# Reshaping a nanobody against a Fusobacterium FeoA family protein

The target, a FeoA family protein from Fusobacterium: MVVPLAFAEQNKYFTIKNINSSSREKITLAEKGICTGNKICLIKNTSDNFIVKIGQCQYVIGFGFARNIMVEC

The starting nanobody, numbered sequentially along its chain: QVQLQESGGGLVQAGGSLRLSCAASGRTISNYLIGWFRQAPGKEREFVATVDPKHGLAVYADFVKGRFTLSRDNAKNMVYLQMNSLKPEDTAVYYCGAGKDYGRFNREDGYDYWGQGTQVTVSS

All structures and outcomes here are computed, with each replacement judged from a predicted interface and never measured.

## 1. Leu33, Val59 and Tyr102

The first mutant gives the nanobody phenylalanine in place of both Leu33 and Val59, and threonine in place of Tyr102. Predicted binding is much weaker. The original residues, from CDR1, CDR2 and CDR3 respectively, all rest against the target's Phe7. Reshaping them together may spoil the fit around that ring, but with no reliable pose the culprit is unclear. The starting design remains the template for further replacements.

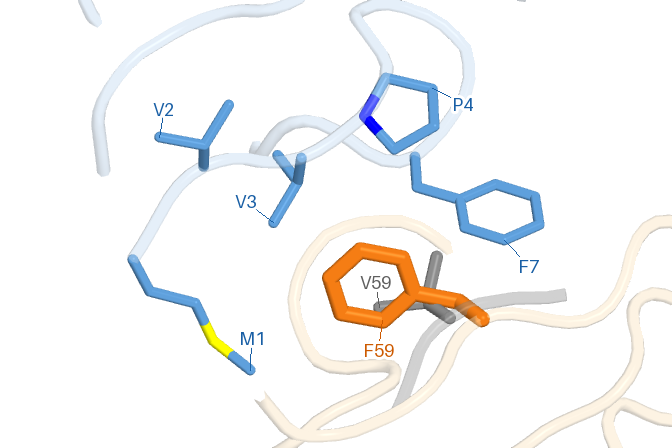
Phenylalanine in place of Val59 near target Val3, Pro4 and Phe7, with the old side chain gray, the new one orange and the target blue. Each close-up shows one of several predicted models, with close polar atoms joined by dashes; the text follows the consensus of the predictions, so the two can differ.

## 2. Val59, Gly103 and Phe105

With proline in place of Val59, methionine in place of Gly103 and asparagine in place of Phe105, the modelled interface deteriorates sharply. In the template, CDR3's Phe105 covers target Met1, Val3 and Phe7, a greasy patch that polar asparagine probably suits poorly. Proline also restricts the backbone, and methionine adds bulk where glycine skims target Phe7, Ala8 and Glu9. No dependable pose emerges, and the template stays.

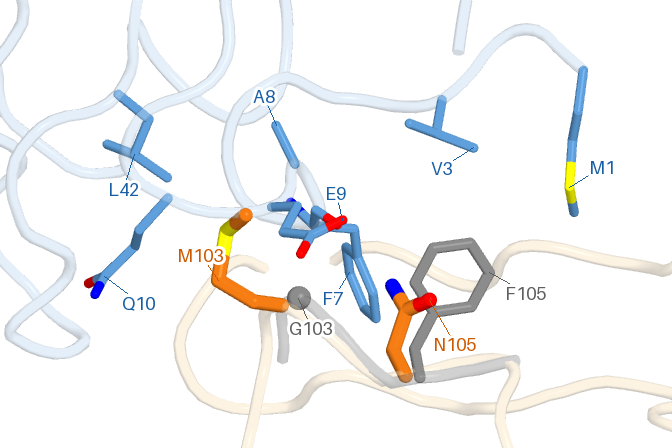
Methionine at 103 and asparagine at 105, overlaid on the template's pose near target Met1, Val3, Phe7 and Glu9.

## 3. Leu33, Gly56 and Gly110

Isoleucine in place of Leu33, aspartate in place of Gly56 and alanine in place of Gly110 are together expected to help. Ile33 keeps the contact with target Phe7. Asp56 in CDR2 now grazes target Arg67, an opposite charge, while position 110 in CDR3 still makes no lasting contact. Nearby, the binder's Val59 gains target Val3 and its Thr50 eases off Phe7. The benefit cannot be assigned to any one replacement, and all three enter the template.

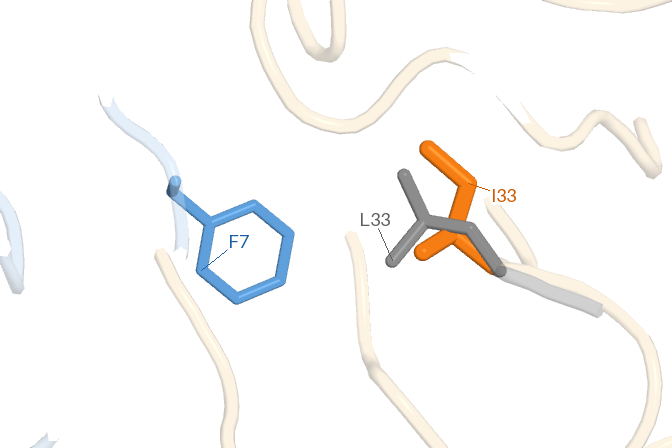
Isoleucine in place of Leu33 beside target Phe7.

## 4. Leu57, Tyr102 and Phe105

Alanine in place of Leu57, glutamine in place of Tyr102 and leucine in place of Phe105 are predicted to diminish binding greatly. CDR2's Leu57 normally nestles among target Pro4, Phe7, Phe63 and Arg67, a space alanine is probably too short to fill. The other replacements take aromatic rings away from Phe7. The mutant has no convincing pose and is dropped.

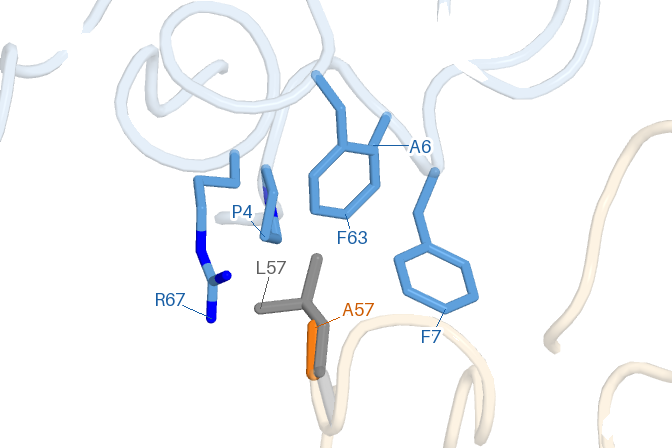
Alanine in place of Leu57, overlaid on the template's pose near target Pro4, Phe7, Phe63 and Arg67.

## 5. Phe105

Proline in place of Phe105 is predicted to be highly damaging. This lone replacement leaves no trustworthy pose, so the template keeps its phenylalanine. Proline likely cannot reach across target Met1, Val3 and Phe7 as the larger ring does, and it may also distort CDR3.

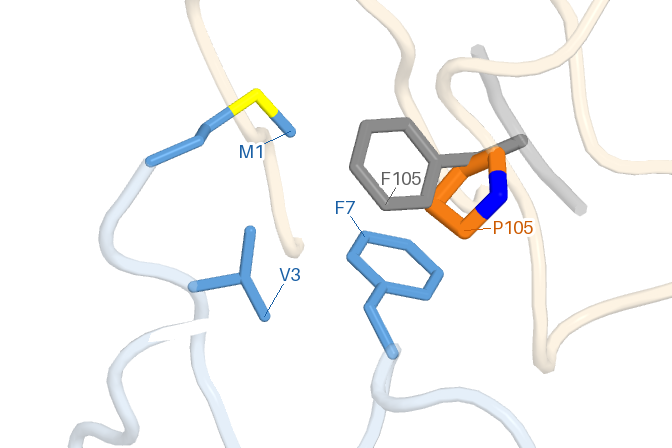
Proline in place of Phe105 near target Met1, Val3 and Phe7.

## 6. Leu57, Arg104 and Phe105

This mutant has isoleucine in place of Leu57, lysine in place of Arg104 and arginine in place of Phe105, and is expected to hurt binding badly. Arg104 has no stable target contact to lose. Likelier causes are the charge brought to the target's Met1, Val3 and Phe7, or isoleucine's different branching beside Pro4 and Phe63. Without a settled pose these remain guesses, and nothing is kept.

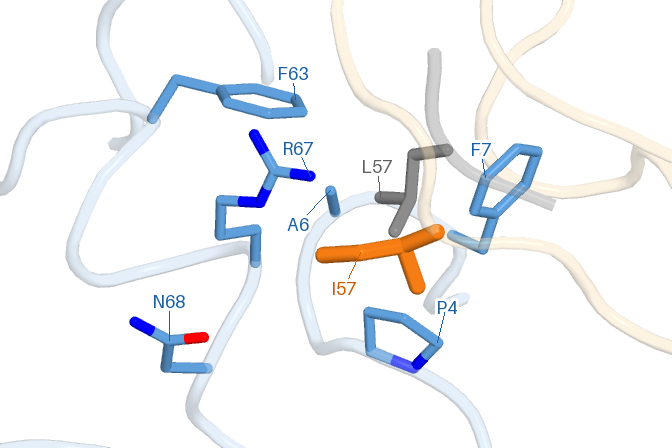
Isoleucine in place of Leu57, overlaid on the template's pose near target Pro4, Phe7, Phe63 and Arg67.

## 7. Tyr102

With proline in place of Tyr102, the modelled interface improves. Proline still lies against target Phe7, so this contact needs no aromatic partner. Elsewhere, the binder's Lys54 picks up target Ser47 and its Ile33 draws back from Phe7. Proline may steady CDR3 while offering a compact nonpolar face, and it joins the template.

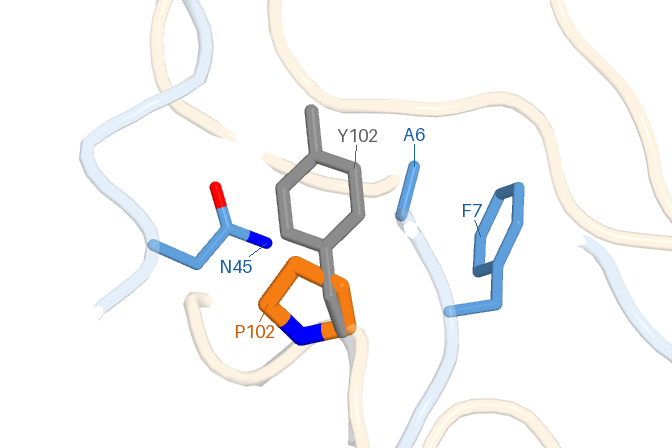
Proline in place of Tyr102 near target Ala6, Phe7 and Asn45.

## 8. Leu57

Methionine in place of Leu57 makes predicted binding weaker. It reaches the same target residues, Pro4, Phe7, Phe63 and Arg67, but the binder's Val59 loses touch with Pro4. The longer, more flexible chain may fit less snugly despite being similarly hydrophobic. Leucine stays.

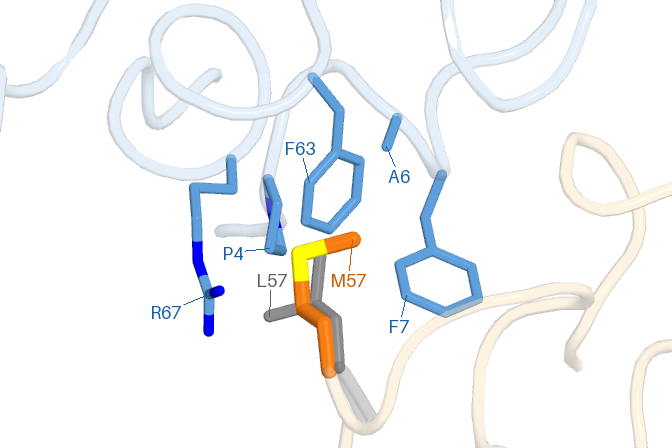
Methionine in place of Leu57 among target Pro4, Phe7, Phe63 and Arg67.

## 9. His55, Leu57 and Phe105

Phenylalanine in place of His55, valine in place of Leu57 and leucine in place of Phe105 are predicted to be very damaging. CDR2's His55 leans on target Phe63 and hydrogen-bonds to Asp48, a bond phenylalanine cannot make. The other replacements shrink the side chains around target Phe7. Any of these could explain the lack of a credible pose, and the template is unchanged.

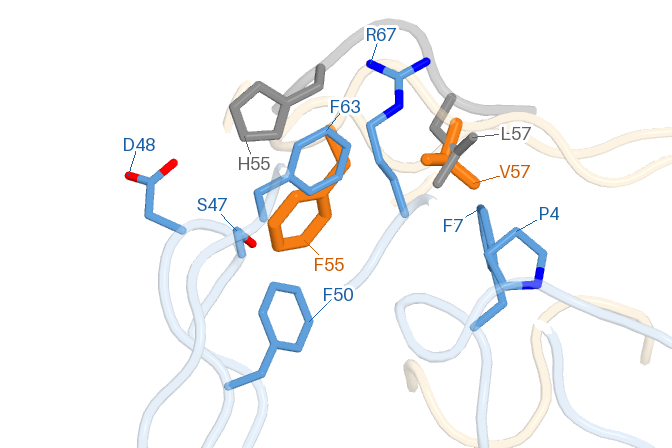
Phenylalanine at 55 and valine at 57, overlaid on the template's pose near target Pro4, Phe7, Asp48 and Phe63.

## 10. Gly103

Asparagine in place of Gly103 is expected to hurt considerably. Where glycine only brushes the target, asparagine hydrogen-bonds to Asn45 and the backbone of Ala6 and Ala8, and presses against Gln10. These added contacts do not explain the loss. The loop may need glycine's small size or backbone freedom, and the template retains it.

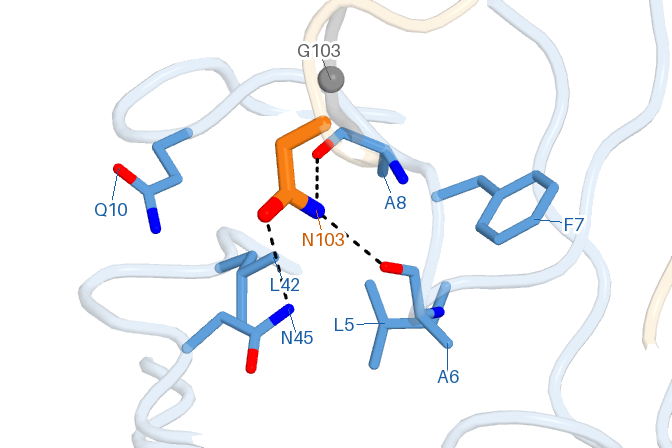
Asparagine in place of Gly103 near target Ala6, Ala8, Gln10 and Asn45.

## 11. His55, Gly103 and Phe105

Predicted binding is far weaker with isoleucine in place of His55, aspartate in place of Gly103 and leucine in place of Phe105. Isoleucine cannot hydrogen-bond to target Asp48, aspartate brings a like charge toward target Glu9, and leucine offers less surface to Met1, Val3 and Phe7. No firm pose is available to separate these possibilities, and the mutant is set aside.

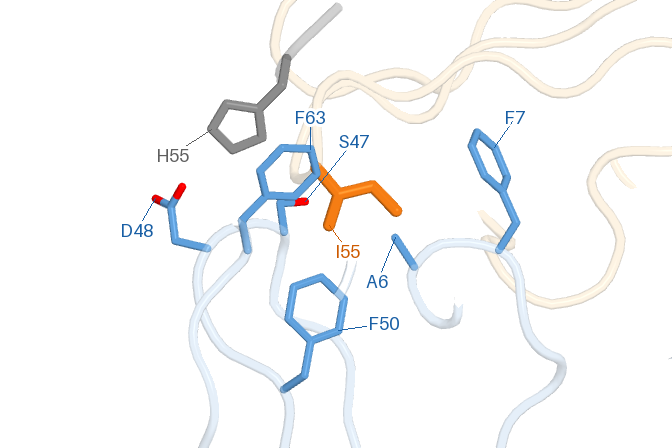
Isoleucine in place of His55, overlaid on the template's pose near target Ser47, Asp48 and Phe63.

## 12. Pro102

With threonine in place of Pro102, the modelled interface deteriorates. Threonine still meets target Phe7, and the binder's Arg104 gains a salt bridge to Glu9, while its Lys54 lets go of Ser47. The result fits the idea that proline's rigidity matters more than simply touching Phe7. Pro102 remains.

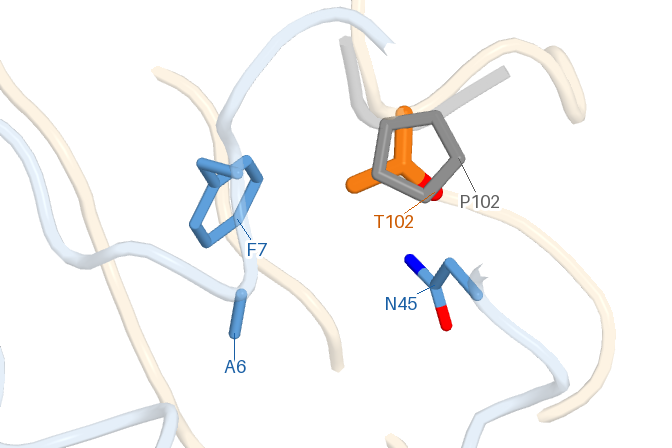
Threonine in place of Pro102 near target Ala6, Phe7 and Asn45.

## 13. Pro53

Valine in place of Pro53 is predicted to boost binding. This CDR2 proline lightly touches target Ser47, whereas valine makes no consistent contact, and the binder's Lys54 also leaves Ser47. The contacts offer no explanation, though removing proline might let the loop relax. Val53 goes into the template.

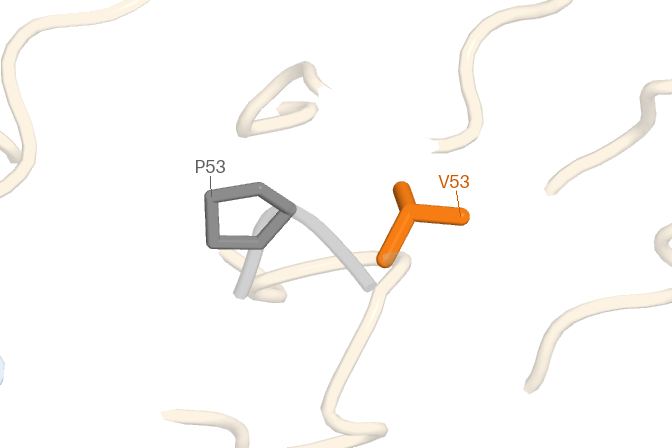
Valine in place of Pro53, with the old binder overlaid on the new pose and no target residue near enough to draw.

## 14. Val59

Arginine in place of Val59 is predicted to diminish binding severely. Valine sits against target Val3, Pro4 and Phe7, where a long, charged chain probably finds neither room nor a partner. The mutant yields no reliable pose, so valine stays.

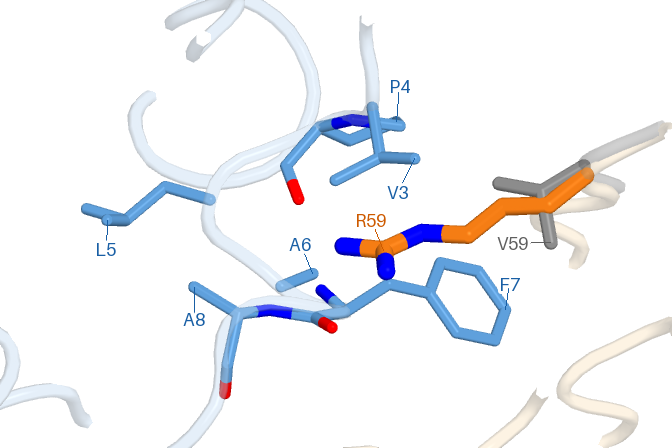
Arginine in place of Val59, overlaid on the template's pose near target Val3, Pro4 and Phe7.

## 15. Thr50, Val59 and Phe105

The modelled interface deteriorates greatly with isoleucine in place of Thr50, glycine in place of Val59 and tyrosine in place of Phe105. CDR2's Thr50 only grazes target Phe7. Glycine removes the side chain facing target Val3, Pro4 and Phe7, and tyrosine adds a hydroxyl near the nonpolar patch. With the pose uncertain, blame cannot be apportioned, and none is adopted.

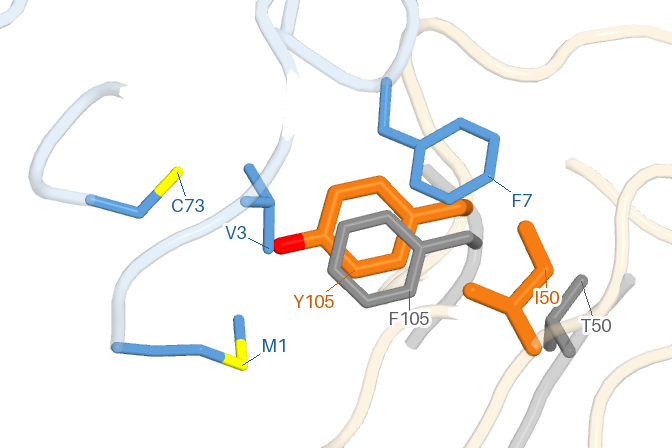
Isoleucine at 50 and tyrosine at 105 near target Met1, Val3 and Phe7.

## 16. Arg107

Phenylalanine in place of Arg107 is expected to hurt. This CDR3 arginine forms a salt bridge with target Glu9, while phenylalanine makes no lasting contact. The bridge apparently outweighs any repulsion from the target's nearby Lys12, and arginine is kept.

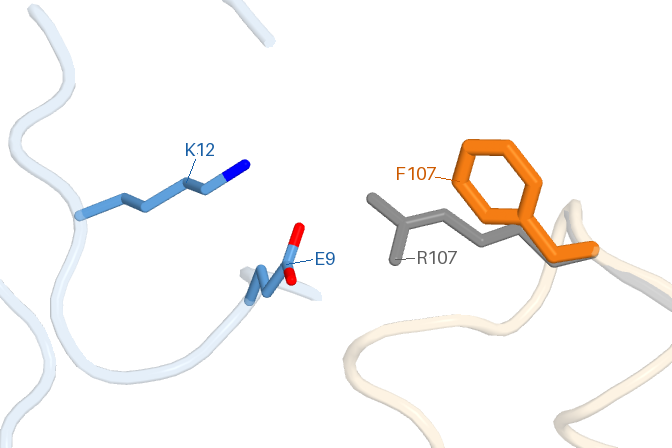
Phenylalanine in place of Arg107 near target Glu9 and Lys12.

## 17. His55

Aspartate in place of His55 leaves predicted binding much weaker. It still touches target Phe63 but loses the hydrogen bond to Asp48 and the contact with Ser47, and the binder's Val59 slips off Pro4. A negative charge facing Asp48 is probably repelled. The template keeps histidine.

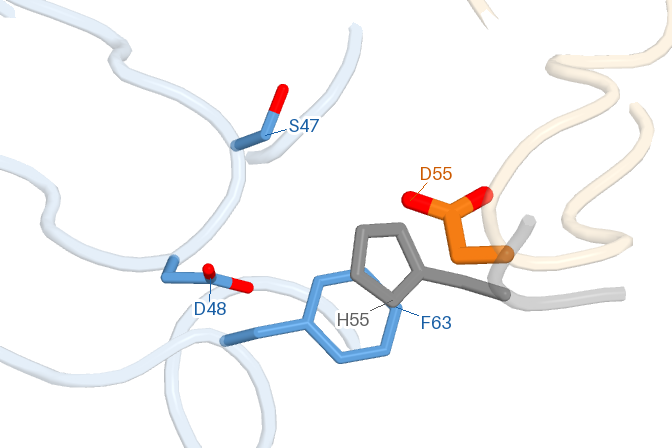
Aspartate in place of His55 near target Ser47, Asp48 and Phe63.

## 18. Ile33, Leu57 and Arg107

Valine in place of Ile33, phenylalanine in place of Leu57 and lysine in place of Arg107 are predicted to be strongly damaging. Val33 loses a faint contact with target Phe7, and Lys107, though positive, does not hold the bridge to Glu9. Phe57 keeps leucine's target partners but may crowd them, as the binder's Val59 loses Val3. The binder's Thr50 gains Phe7 and its His55 bonds to Ser47's backbone, evidently without compensating. The template stands.

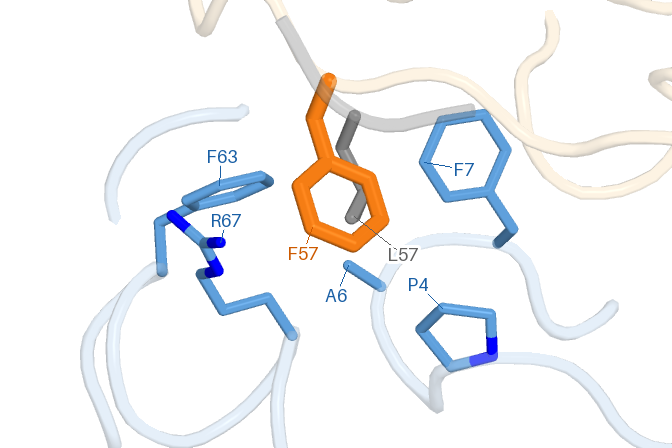
Phenylalanine in place of Leu57 among target Pro4, Phe7, Phe63 and Arg67.

## What this target wants

The best design is mutant 13, which carries Ile33, Val53, Asp56, Pro102 and Ala110. Its interface is confidently modelled, and its predicted binding is far stronger than at the start.

Its sequence: QVQLQESGGGLVQAGGSLRLSCAASGRTISNYIIGWFRQAPGKEREFVATVDVKHDLAVYADFVKGRFTLSRDNAKNMVYLQMNSLKPEDTAVYYCGAGKDPGRFNREDAYDYWGQGTQVTVSS

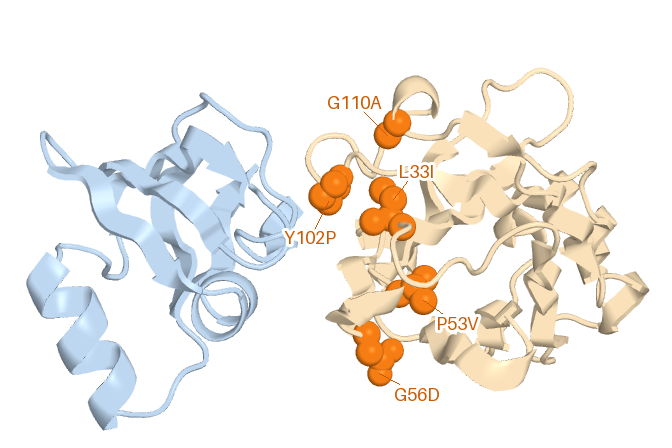
The final complex, with the target pale blue, the binder pale orange and side chains that differ from the start as orange spheres.

The predictions favor a close nonpolar fit around target Phe7 and its neighbors Met1, Val3 and Pro4. The binder supplies this with leucine at 57, valine at 59 and phenylalanine at 105. Every mutant altering these positions fares worse, though many carry other replacements too. In the adjoining loop positions, the predictions prefer proline at 102, glycine at 103 and valine over proline at 53.

At the polar edges, they favor histidine at 55 for target Asp48 and Phe63, and arginine at 107 for Glu9. The binder's Lys54 and Arg104 add salt bridges to Asp48 and Glu9 respectively, though neither is tested alone.

The things to avoid, by these predictions, are charge or lost bulk against the nonpolar patch, an acid facing Asp48, and a side chain at 103, even one that adds hydrogen bonds.